The target is a polyketide cyclase/dehydrase/lipid transport protein from Actinoplanes, or possibly one domain of it.

Target sequence: MINMQRRVVHAPVTVLGNLLDGLAGPGDPLWPVGWEPLRLDRPLGAGATGGHGNLGYAVTAYQPGLRIRFEFPAGSPFEGFHELWVRGLAADRSEMVHILVARPRGVMLLFWPLVMRWTHQALVADLLDNAERAATGRVRRPARWSPWVRMLRALTAGPAAEPAP

The binder is a nanobody with this starting sequence: QVQLQESGGGLVQAGGSLRLSCAASGSITSRNITGWYRQAPGKEREFVAAINLLGITKYADSVKGRFTISRDNAKNTVYLQMNSLKPEDTAVYYCAVVSLGGTLKAYWGQGTQVTVSS

The two are predicted to dock like this:
Amino acid sequence: MINMQRRVVHAPVTVLGNLLDGLAGPGDPLWPVGWEPLRLDRPLGAGATGGHGNLGYAVTAYQPGLRIRFEFPAGSPFEGFHELWVRGLAADRSEMVHILVARPRGVMLLFWPLVMRWTHQALVADLLDNAERAATGRVRRPARWSPWVRMLRALTAGPAAEPAP
Amino acid sequence: QVQLQESGGGLVQAGGSLRLSCAASGSITSRNITGWYRQAPGKEREFVAAINLLGITKYADSVKGRFTISRDNAKNTVYLQMNSLKPEDTAVYYCAVVSLGGTLKAYWGQGTQVTVSS
């Protein structure tokens, strides 16, 4: 399966590139509050490993200011990768792109279309909102969780878990 | 343990309707989702529809507007109303209960055949 989400942001590409480089680090400007935190065993770079919640990743490529590739390790319920990258469209306009290229394995064939597809889509939308907010101070069309996603978040979160204010 | 019994499958002409039932025995909690999957010969099992205990639903794009999932909590039973059936809907339909609390678990029924003739 291939899932792509993108956000055009009215800011130079260097601004988005600086945000990209902050992922999983101190003061991470991108990872949305209220989701299981993204943590790596070392600073962002090829060879770093970690994940969020029950999903693990290995960073297999890192081009500072441009691109990060996260691959699913052997034994993962998925085979494939995520990428997060930025590109310039004009001097004051750029985009951040997230792509998932993966195959669910085993029981995840059941859970992907029911659960993970929708929570992943919501997480990435929240991440792209954070990128736009950090770059411009506003989000033109804020992400909204569907009733299905709100239900899934409530079922898998701890007591009184809520989206970030 | 959860045990699931599907019923209501059969042969129907294109454009016709069928109602599938999934009766569950055992403990169903608020952390469970009940759904329908289907598998046509030579294809992978695909998602059709799901519903939770509060009545929040999800549908595959291929069935949206034609199929309706519902539940009767008193009977611990989930229904799939299938209208405007097409030959492409021909498959074995499986009920599943999915637990999202703690460890992810799924319980499957035995399946019921739906055949839509042209």
């Amino acid at each position: 399966m291939i899932n792509m989400q993108r956000r055009v942001v009215h800011a130079p590409v260097t601004v988005l590139g600086n945000l990209l480089d902050g992922l999983a680090g101190p003061g991470d400007p991108l990872w949305p509050v209220g989701w299981e935190p993204l943590r790596l065993d070392r600073p962002l770079g090829a060879g770093a490993t970690g994940g969020h919640g029950n999903l693990g990743y290995a960073v297999t490529a890192y081009q500072p200011g441009l691109r990060i590739r996260f691959e699913f390790p052997a034994g993962s319920p998925f085979e494939g990768f995520h990428e997060l990258w930025v590109r310039g469209l004009a001097a004051d306009r750029s985009e951040m792109v997230h792509i998932l290229v993966a195959r669910p394995r085993g029981v995840m064939l059941l859970f992907w279309p029911l659960v993970m597809r929708w929570t992943h889509q919501a997480l990435v939308a929240d991440l792209l909102d954070n990128a736009e907010r950090a770059a411009t101070g506003r989000v033109r069309r804020p992400a909204r969780w569907s009733p299905w996603v709100r239900m899934l978040r409530a079922l898998t979160a701890g007591p009184a878990a809520e989206p970030a204010p | 343990q959860v045990q699931l019994q599907e019923s209501g499958g059969g042969l129907v002409q294109a454009g016709g309707s069928l109602r599938l039932s999934c009766a569950a025995s055992g403990s169903i909690t608020s952390r469970n989702i009940t759904g329908w999957y289907r598998q046509a010969p030579g294809k992978e099992r695909e998602f059709v529809a799901a519903i939770n205990l509060l009545g929040i639903t999800k549908y595959a794009d291929s069935v949206k507007g034609r199929f309706t999932i519902s539940r009767d909590n008193a009977k611990n039973t989930v229904y799939l109303q299938m209208n405007s059936l097409k030959p492409e809907d021909t498959a074995v339909y499986y009920c599943a209960v999915v637990s999202l609390g703690g460890t992810l678990k799924a319980y499957w029924g035995q399946g019921t055949q739906v055949t839509v003739s042209s």

The site consists of two helical stretches of the target, one running from L109 to W118 and the other presenting P147, W148, M151, L152 and L155. Both are largely hydrophobic. Residues are numbered sequentially along each chain, without an antibody numbering scheme. Every structure and every effect on binding here comes from computation, and none has been measured.

Each step makes a substitution in the best design so far, called the reference. At first, that is the starting nanobody.

Binder residue I33, in CDR1, rests against target W148, M151 and L155. Is binding diminished in the I33F variant? Yes, it is predicted to be diminished. The ring keeps those partners and also reaches target L114 and L152, but binder A50 loses its contact with W148. The added bulk may disturb the neighboring fit, so touching more residues need not mean packing better.

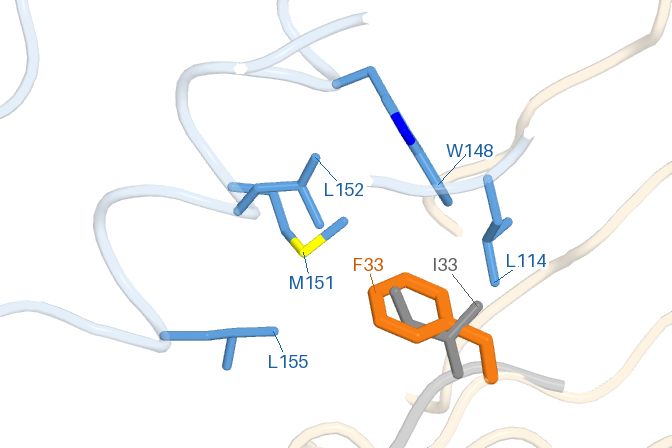
Close-up of I33F, with the old side chain in gray, the new one in orange, and target L114, W148, M151, L152 and L155 in blue. These views use one predicted model apiece and draw its polar contacts as dashes; the text counts only contacts that most of the models share.

Binder A50, in CDR2, sets its methyl group against target W148. What would you expect from A50L? Expect much weaker binding. The variant has no reliably predicted pose, so its contacts cannot be read. A plausible inference is that leucine reaches too far for the space beside the tryptophan.

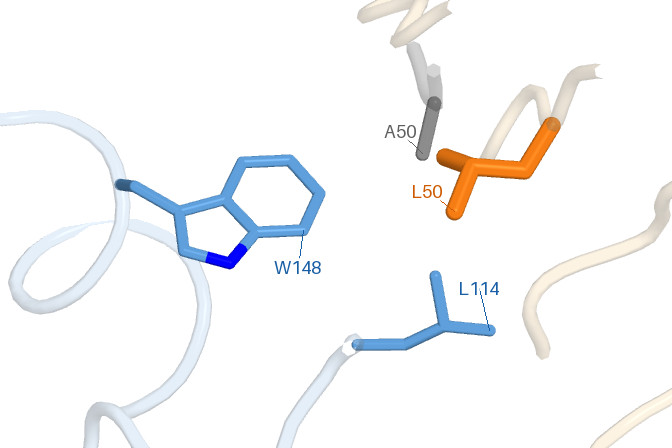
Close-up of A50L with target L114 and W148.

Binder N52, also in CDR2, only grazes target M151. Is N52T likely to hurt the interaction? No, predicted binding stays about the same, and the reference is kept. Threonine packs against M151, while binder A50 loses touch with target W148. The gain and the loss may offset each other.

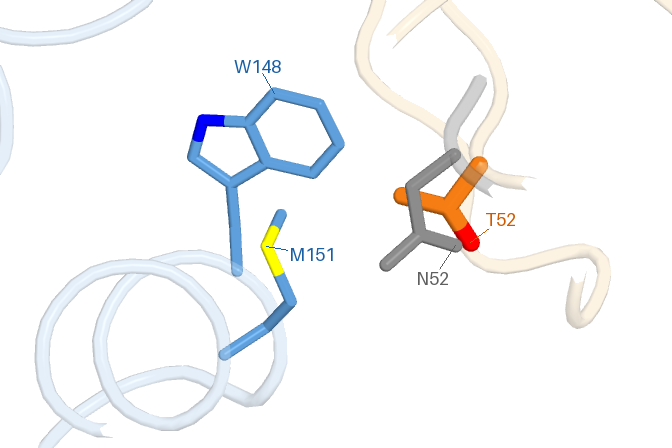
Close-up of N52T with target W148 and M151.

A50F puts an aromatic ring in place of the binder methyl that meets target W148. Is binding gained or reduced? It is greatly reduced in the prediction, and no dependable pose emerges. Aromatic rings can pack well against tryptophan, but they need room, which this position probably lacks.

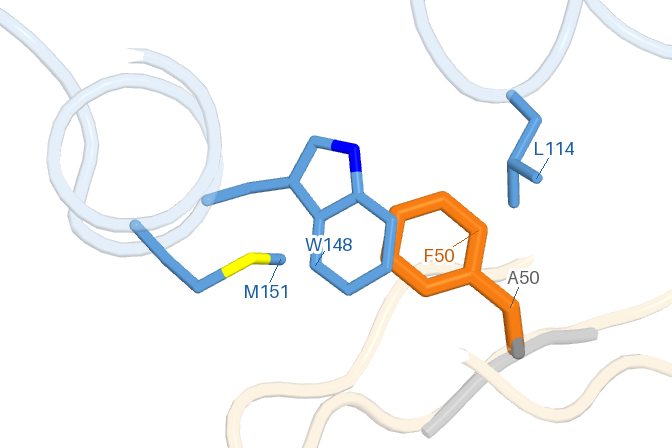
Close-up of A50F, laid onto the earlier design's pose, with target L114, W148 and M151.

Binder A106, in CDR3, makes only glancing contact with target L110. Does A106V represent an improvement? No, it is a large predicted regression. The nanobody can no longer be placed on the target with confidence. Valine's branched side chain might crowd the interface or alter the base of CDR3, though there are no contacts to confirm either idea.

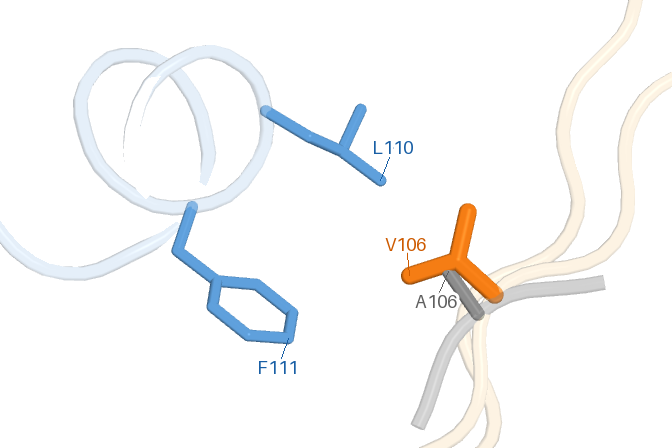
Close-up of A106V with target L110 and F111.

I33M replaces the binder isoleucine that lies against target W148, M151 and L155. Is binding diminished in this variant? Yes, the modelled binding is weaker. Methionine keeps W148 and M151 but gives up L155. Binder A50 also parts from target W148, and binder L100 from target L155. Since phenylalanine fares worse here too, isoleucine's compact, branched shape seems to matter beyond its hydrophobicity.

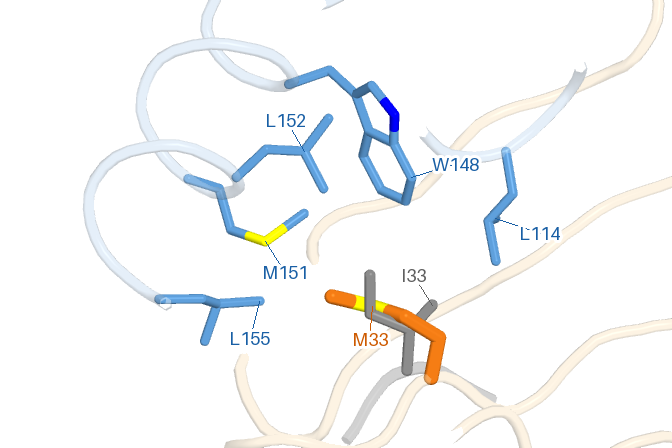
Close-up of I33M with target L114, W148, M151, L152 and L155.

A50S adds a hydroxyl to the small binder side chain touching target W148. What would you expect? Expect far weaker binding, with no trustworthy pose to inspect. Bulk is an unlikely cause, since serine is small. Its hydroxyl may instead be costly to bury without a hydrogen-bond partner, suggesting that position 50 is sensitive to polarity as well as size.

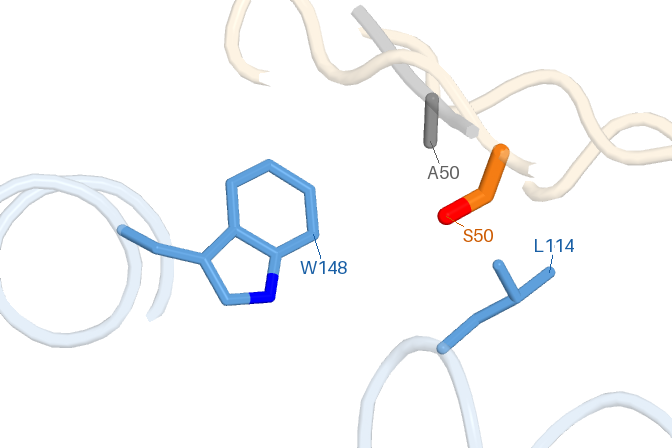
Close-up of A50S with target L114 and W148.

Binder L104, in CDR3, leans on target F111. Is trimming it with L104A likely to hurt the interaction? Yes, it is predicted to hurt. Alanine still touches F111, but a methyl group probably covers less of the ring than leucine does. A contact can survive while contributing less.

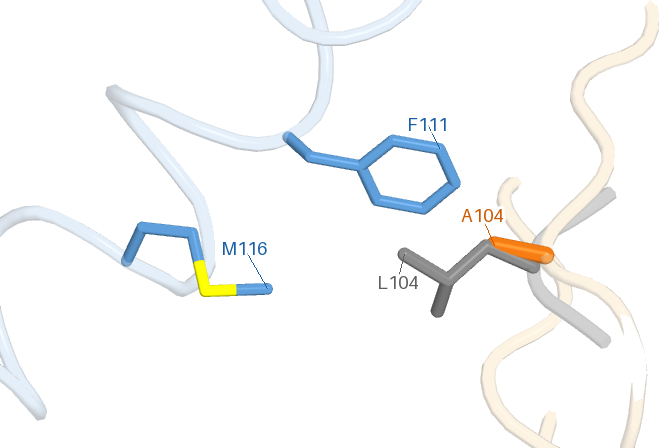
Close-up of L104A with target F111 and M116.

Binder S99, in CDR3, has no persistent contact with the target. Is binding gained or reduced with S99N? It is gained, according to the prediction, and this variant becomes the reference. Asparagine makes no persistent contact either, so the contacts do not explain the result. It might help shape the loop that presents its neighbors, binder V98 and L100, to the target.

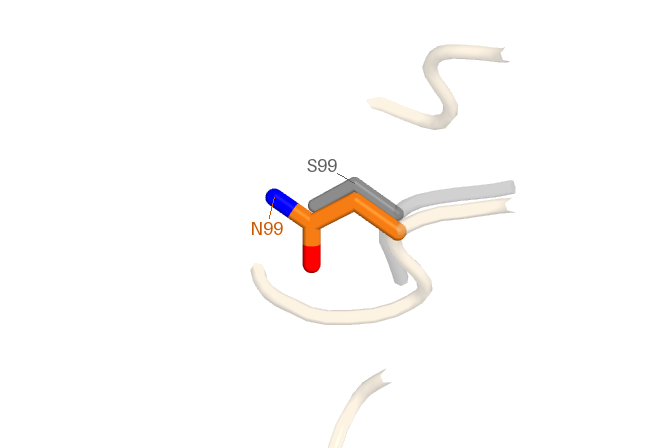
Close-up of S99N, with no target residue near enough to be drawn.

In the new reference, binder L104 touches both F111 and M116 of the target. Does L104R represent an improvement? No, it is a severe regression in computed binding, and the pose becomes uncertain. Arginine is long enough to cover these residues, but its charge probably suits them poorly. Taken with the alanine result, this suggests a need for a substantial nonpolar side chain.

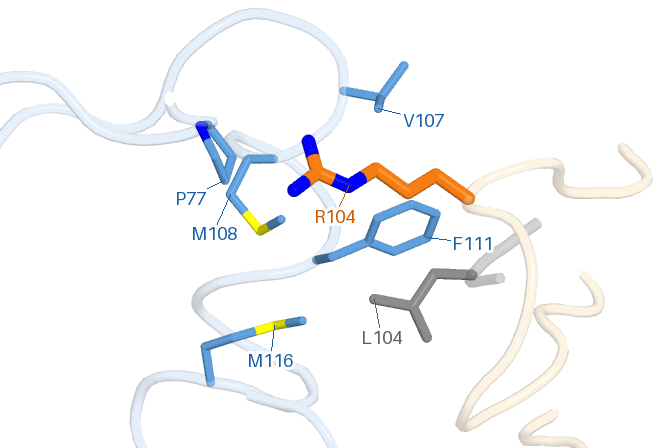
Close-up of L104R, laid onto the earlier design's pose, with target P77, V107, M108, F111 and M116.

Binder K58, in CDR2, lies against target W118 and W148. Is binding diminished in the K58L variant? No, it is predicted to be enhanced, and K58L joins S99N in the reference. Leucine meets the same tryptophans. It probably fits their nonpolar faces well while avoiding the cost of holding a charge partly out of water.

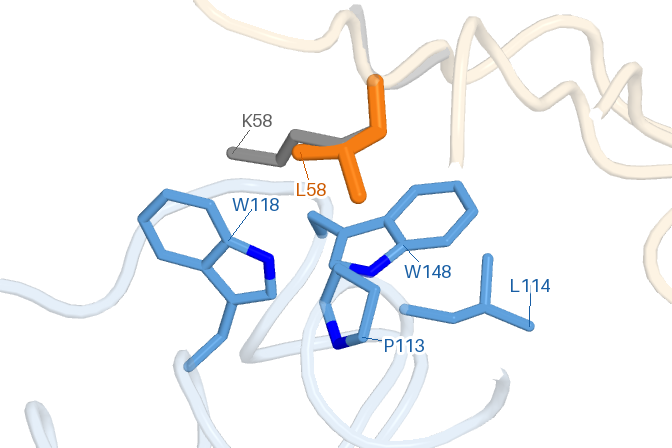
Close-up of K58L with target P113, L114, W118 and W148.

Binder N52 now brushes target W148 and M151. What would you expect from N52P? Expect much weaker binding. Proline packs against M151, but binder I33 trades its contact with M151 for one with target L155, and binder A106 loses the contact it now has with target F111. Threonine was tolerated here in the starting design, so the likely trouble is specific to proline, whose ring restricts the backbone and may reshape CDR2.

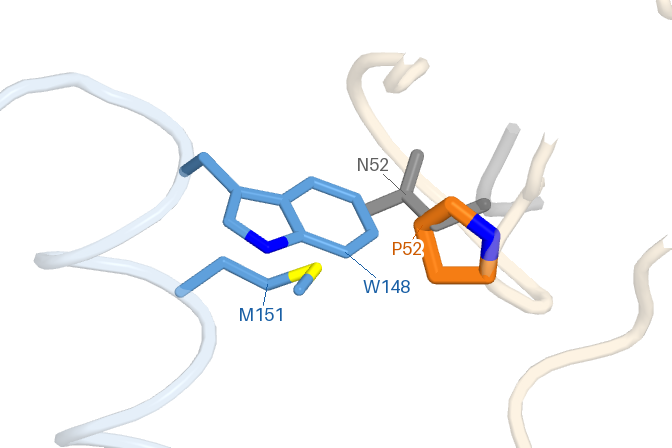
Close-up of N52P with target W148 and M151.

L58F exchanges the binder leucine next to target W118 and W148 for an aromatic residue. Is that likely to hurt the interaction? Yes, the prediction is that it hurts badly. Phenylalanine still meets both tryptophans, and binder I56 picks up target M151. However, the reference's salt bridge between binder D61 and target R117 disappears, as does the contact of binder A106 with target F111. The larger, rigid ring may shift how the whole nanobody sits.

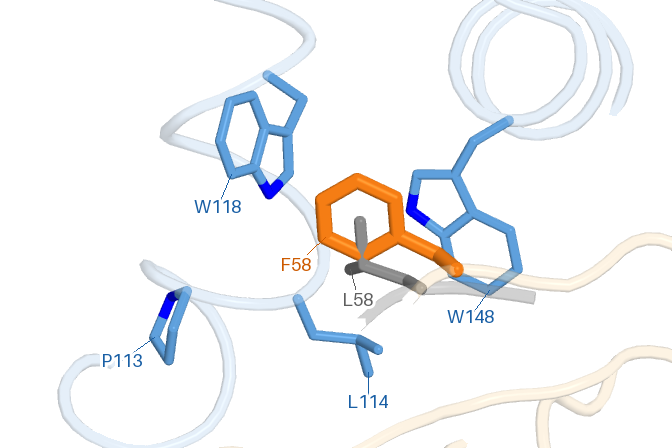
Close-up of L58F with target P113, L114, W118 and W148.

Binder A50 still rests on target W148 in the reference. Is binding gained or reduced with A50V? Neither; it is computed to be about the same, so alanine stays. Valine keeps W148 and adds target L114. Being nonpolar and shorter than leucine or phenylalanine, it may just fit the available space. The other substitutions at this position were made before S99N and K58L, however, so the changed background could also contribute.

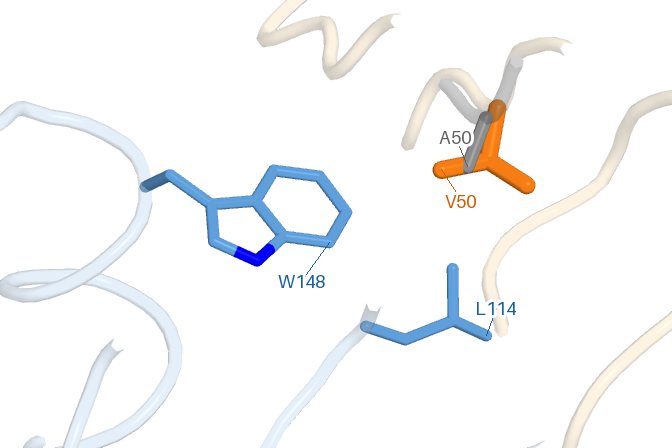
Close-up of A50V with target L114 and W148.

Binder T57, in CDR2, is only just in contact with target W148. Does T57K represent an improvement? No; predicted binding is neither clearly better nor worse, and the reference stands. Lysine's contact with W148 is equally marginal. The side chain probably points toward solvent, where a charge is easily accommodated.

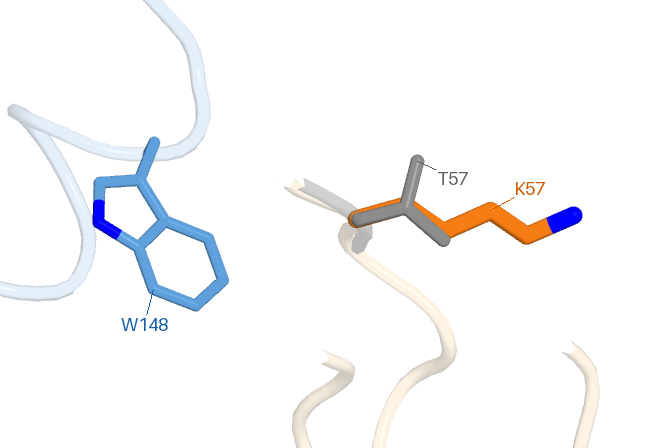
Close-up of T57K with target W148.

With S99N and K58L in place, binder I33 packs against target W148 and M151. What would you expect from I33F in this setting? Expect far weaker binding. The ring adds target L152, and binder I56 gains target M151. Binder L100 moves from target L155 to F111 and V115, while binder R45 loses target L110 and binder L104 loses target M116. Such widespread changes suggest that making room for the ring disrupts the fit elsewhere.

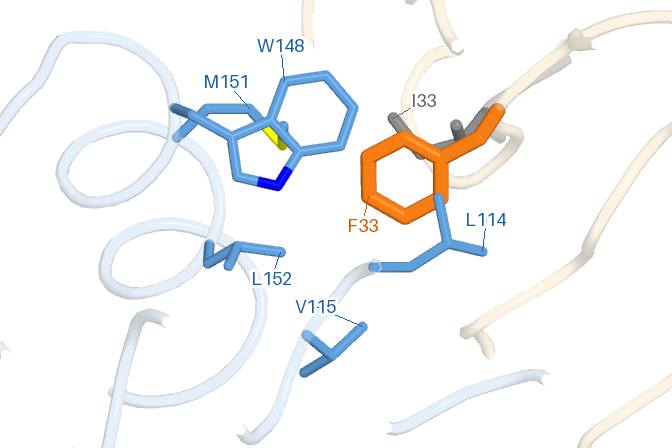
Close-up of I33F with target L114, V115, W148, M151 and L152.

T57V swaps a hydroxyl for a methyl on the binder threonine that skims target W148. Is it likely to hurt the interaction? No, the modelled interaction stays about the same, and threonine is retained. Valine also just skims W148. With polar, charged and nonpolar residues faring alike, this side chain appears to contribute little.

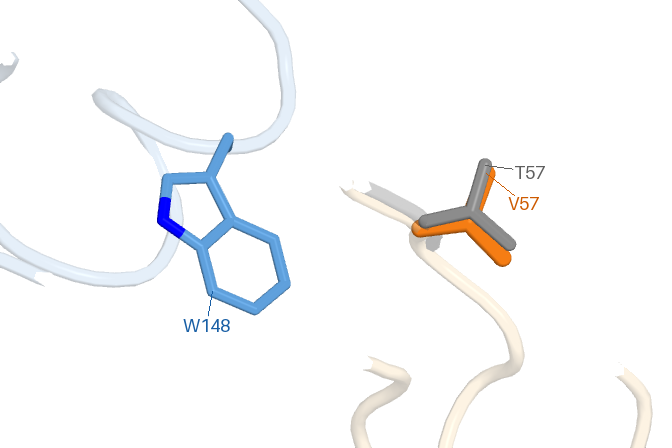
Close-up of T57V with target W148.

The best design overall carries S99N and K58L, and it is predicted to bind far better than the starting nanobody, with a confidently modelled interface.

Final sequence: QVQLQESGGGLVQAGGSLRLSCAASGSITSRNITGWYRQAPGKEREFVAAINLLGITLYADSVKGRFTISRDNAKNTVYLQMNSLKPEDTAVYYCAVVNLGGTLKAYWGQGTQVTVSS

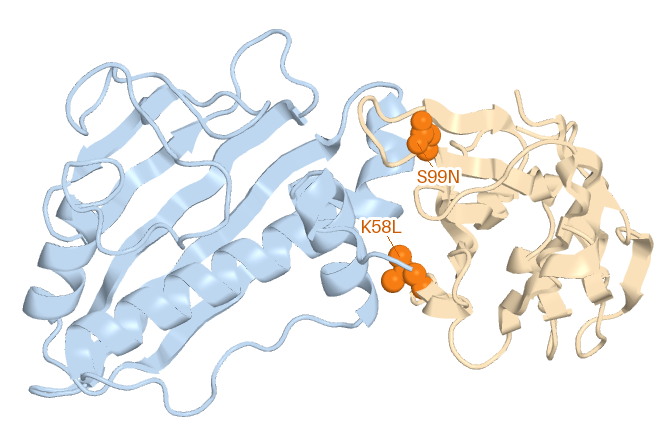
The whole final complex, with the target in pale blue, the binder in pale orange, and the side chains changed by S99N and K58L as orange spheres.

The predictions favor a closely fitted, mostly nonpolar surface spanning both helical stretches. Binder I33, A50, I56 and L58 gather around target W148, with I33 also reaching M151, I56 reaching P147 and L58 reaching W118. From CDR3, binder V98, L104 and A106 cover target F111, and L100 meets target L155. The framework takes part too: binder Y37, R45 and W108 surround target L110, with Y37 hydrogen-bonding to its backbone, while binder F47 lies on target P113 and L114 and binder D61 pairs with target R117. These framework roles rest on the modelled structure alone, since no step varies them.

Among the binder positions that are varied, the predictions favor isoleucine at 33, a small nonpolar residue such as alanine or valine at 50, leucine at 58 and 104, and alanine at 106. They also prefer asparagine to serine at 99, despite its lack of a lasting target contact. Position 57 is permissive, and 52 accepts threonine. They disfavor phenylalanine at 33, 50 or 58, methionine at 33, leucine or serine at 50, proline at 52, valine at 106, and a shortened or positively charged side chain at 104. On this hydrophobic site, predicted binding appears to depend more on a side chain's size and shape than on how many target residues it touches.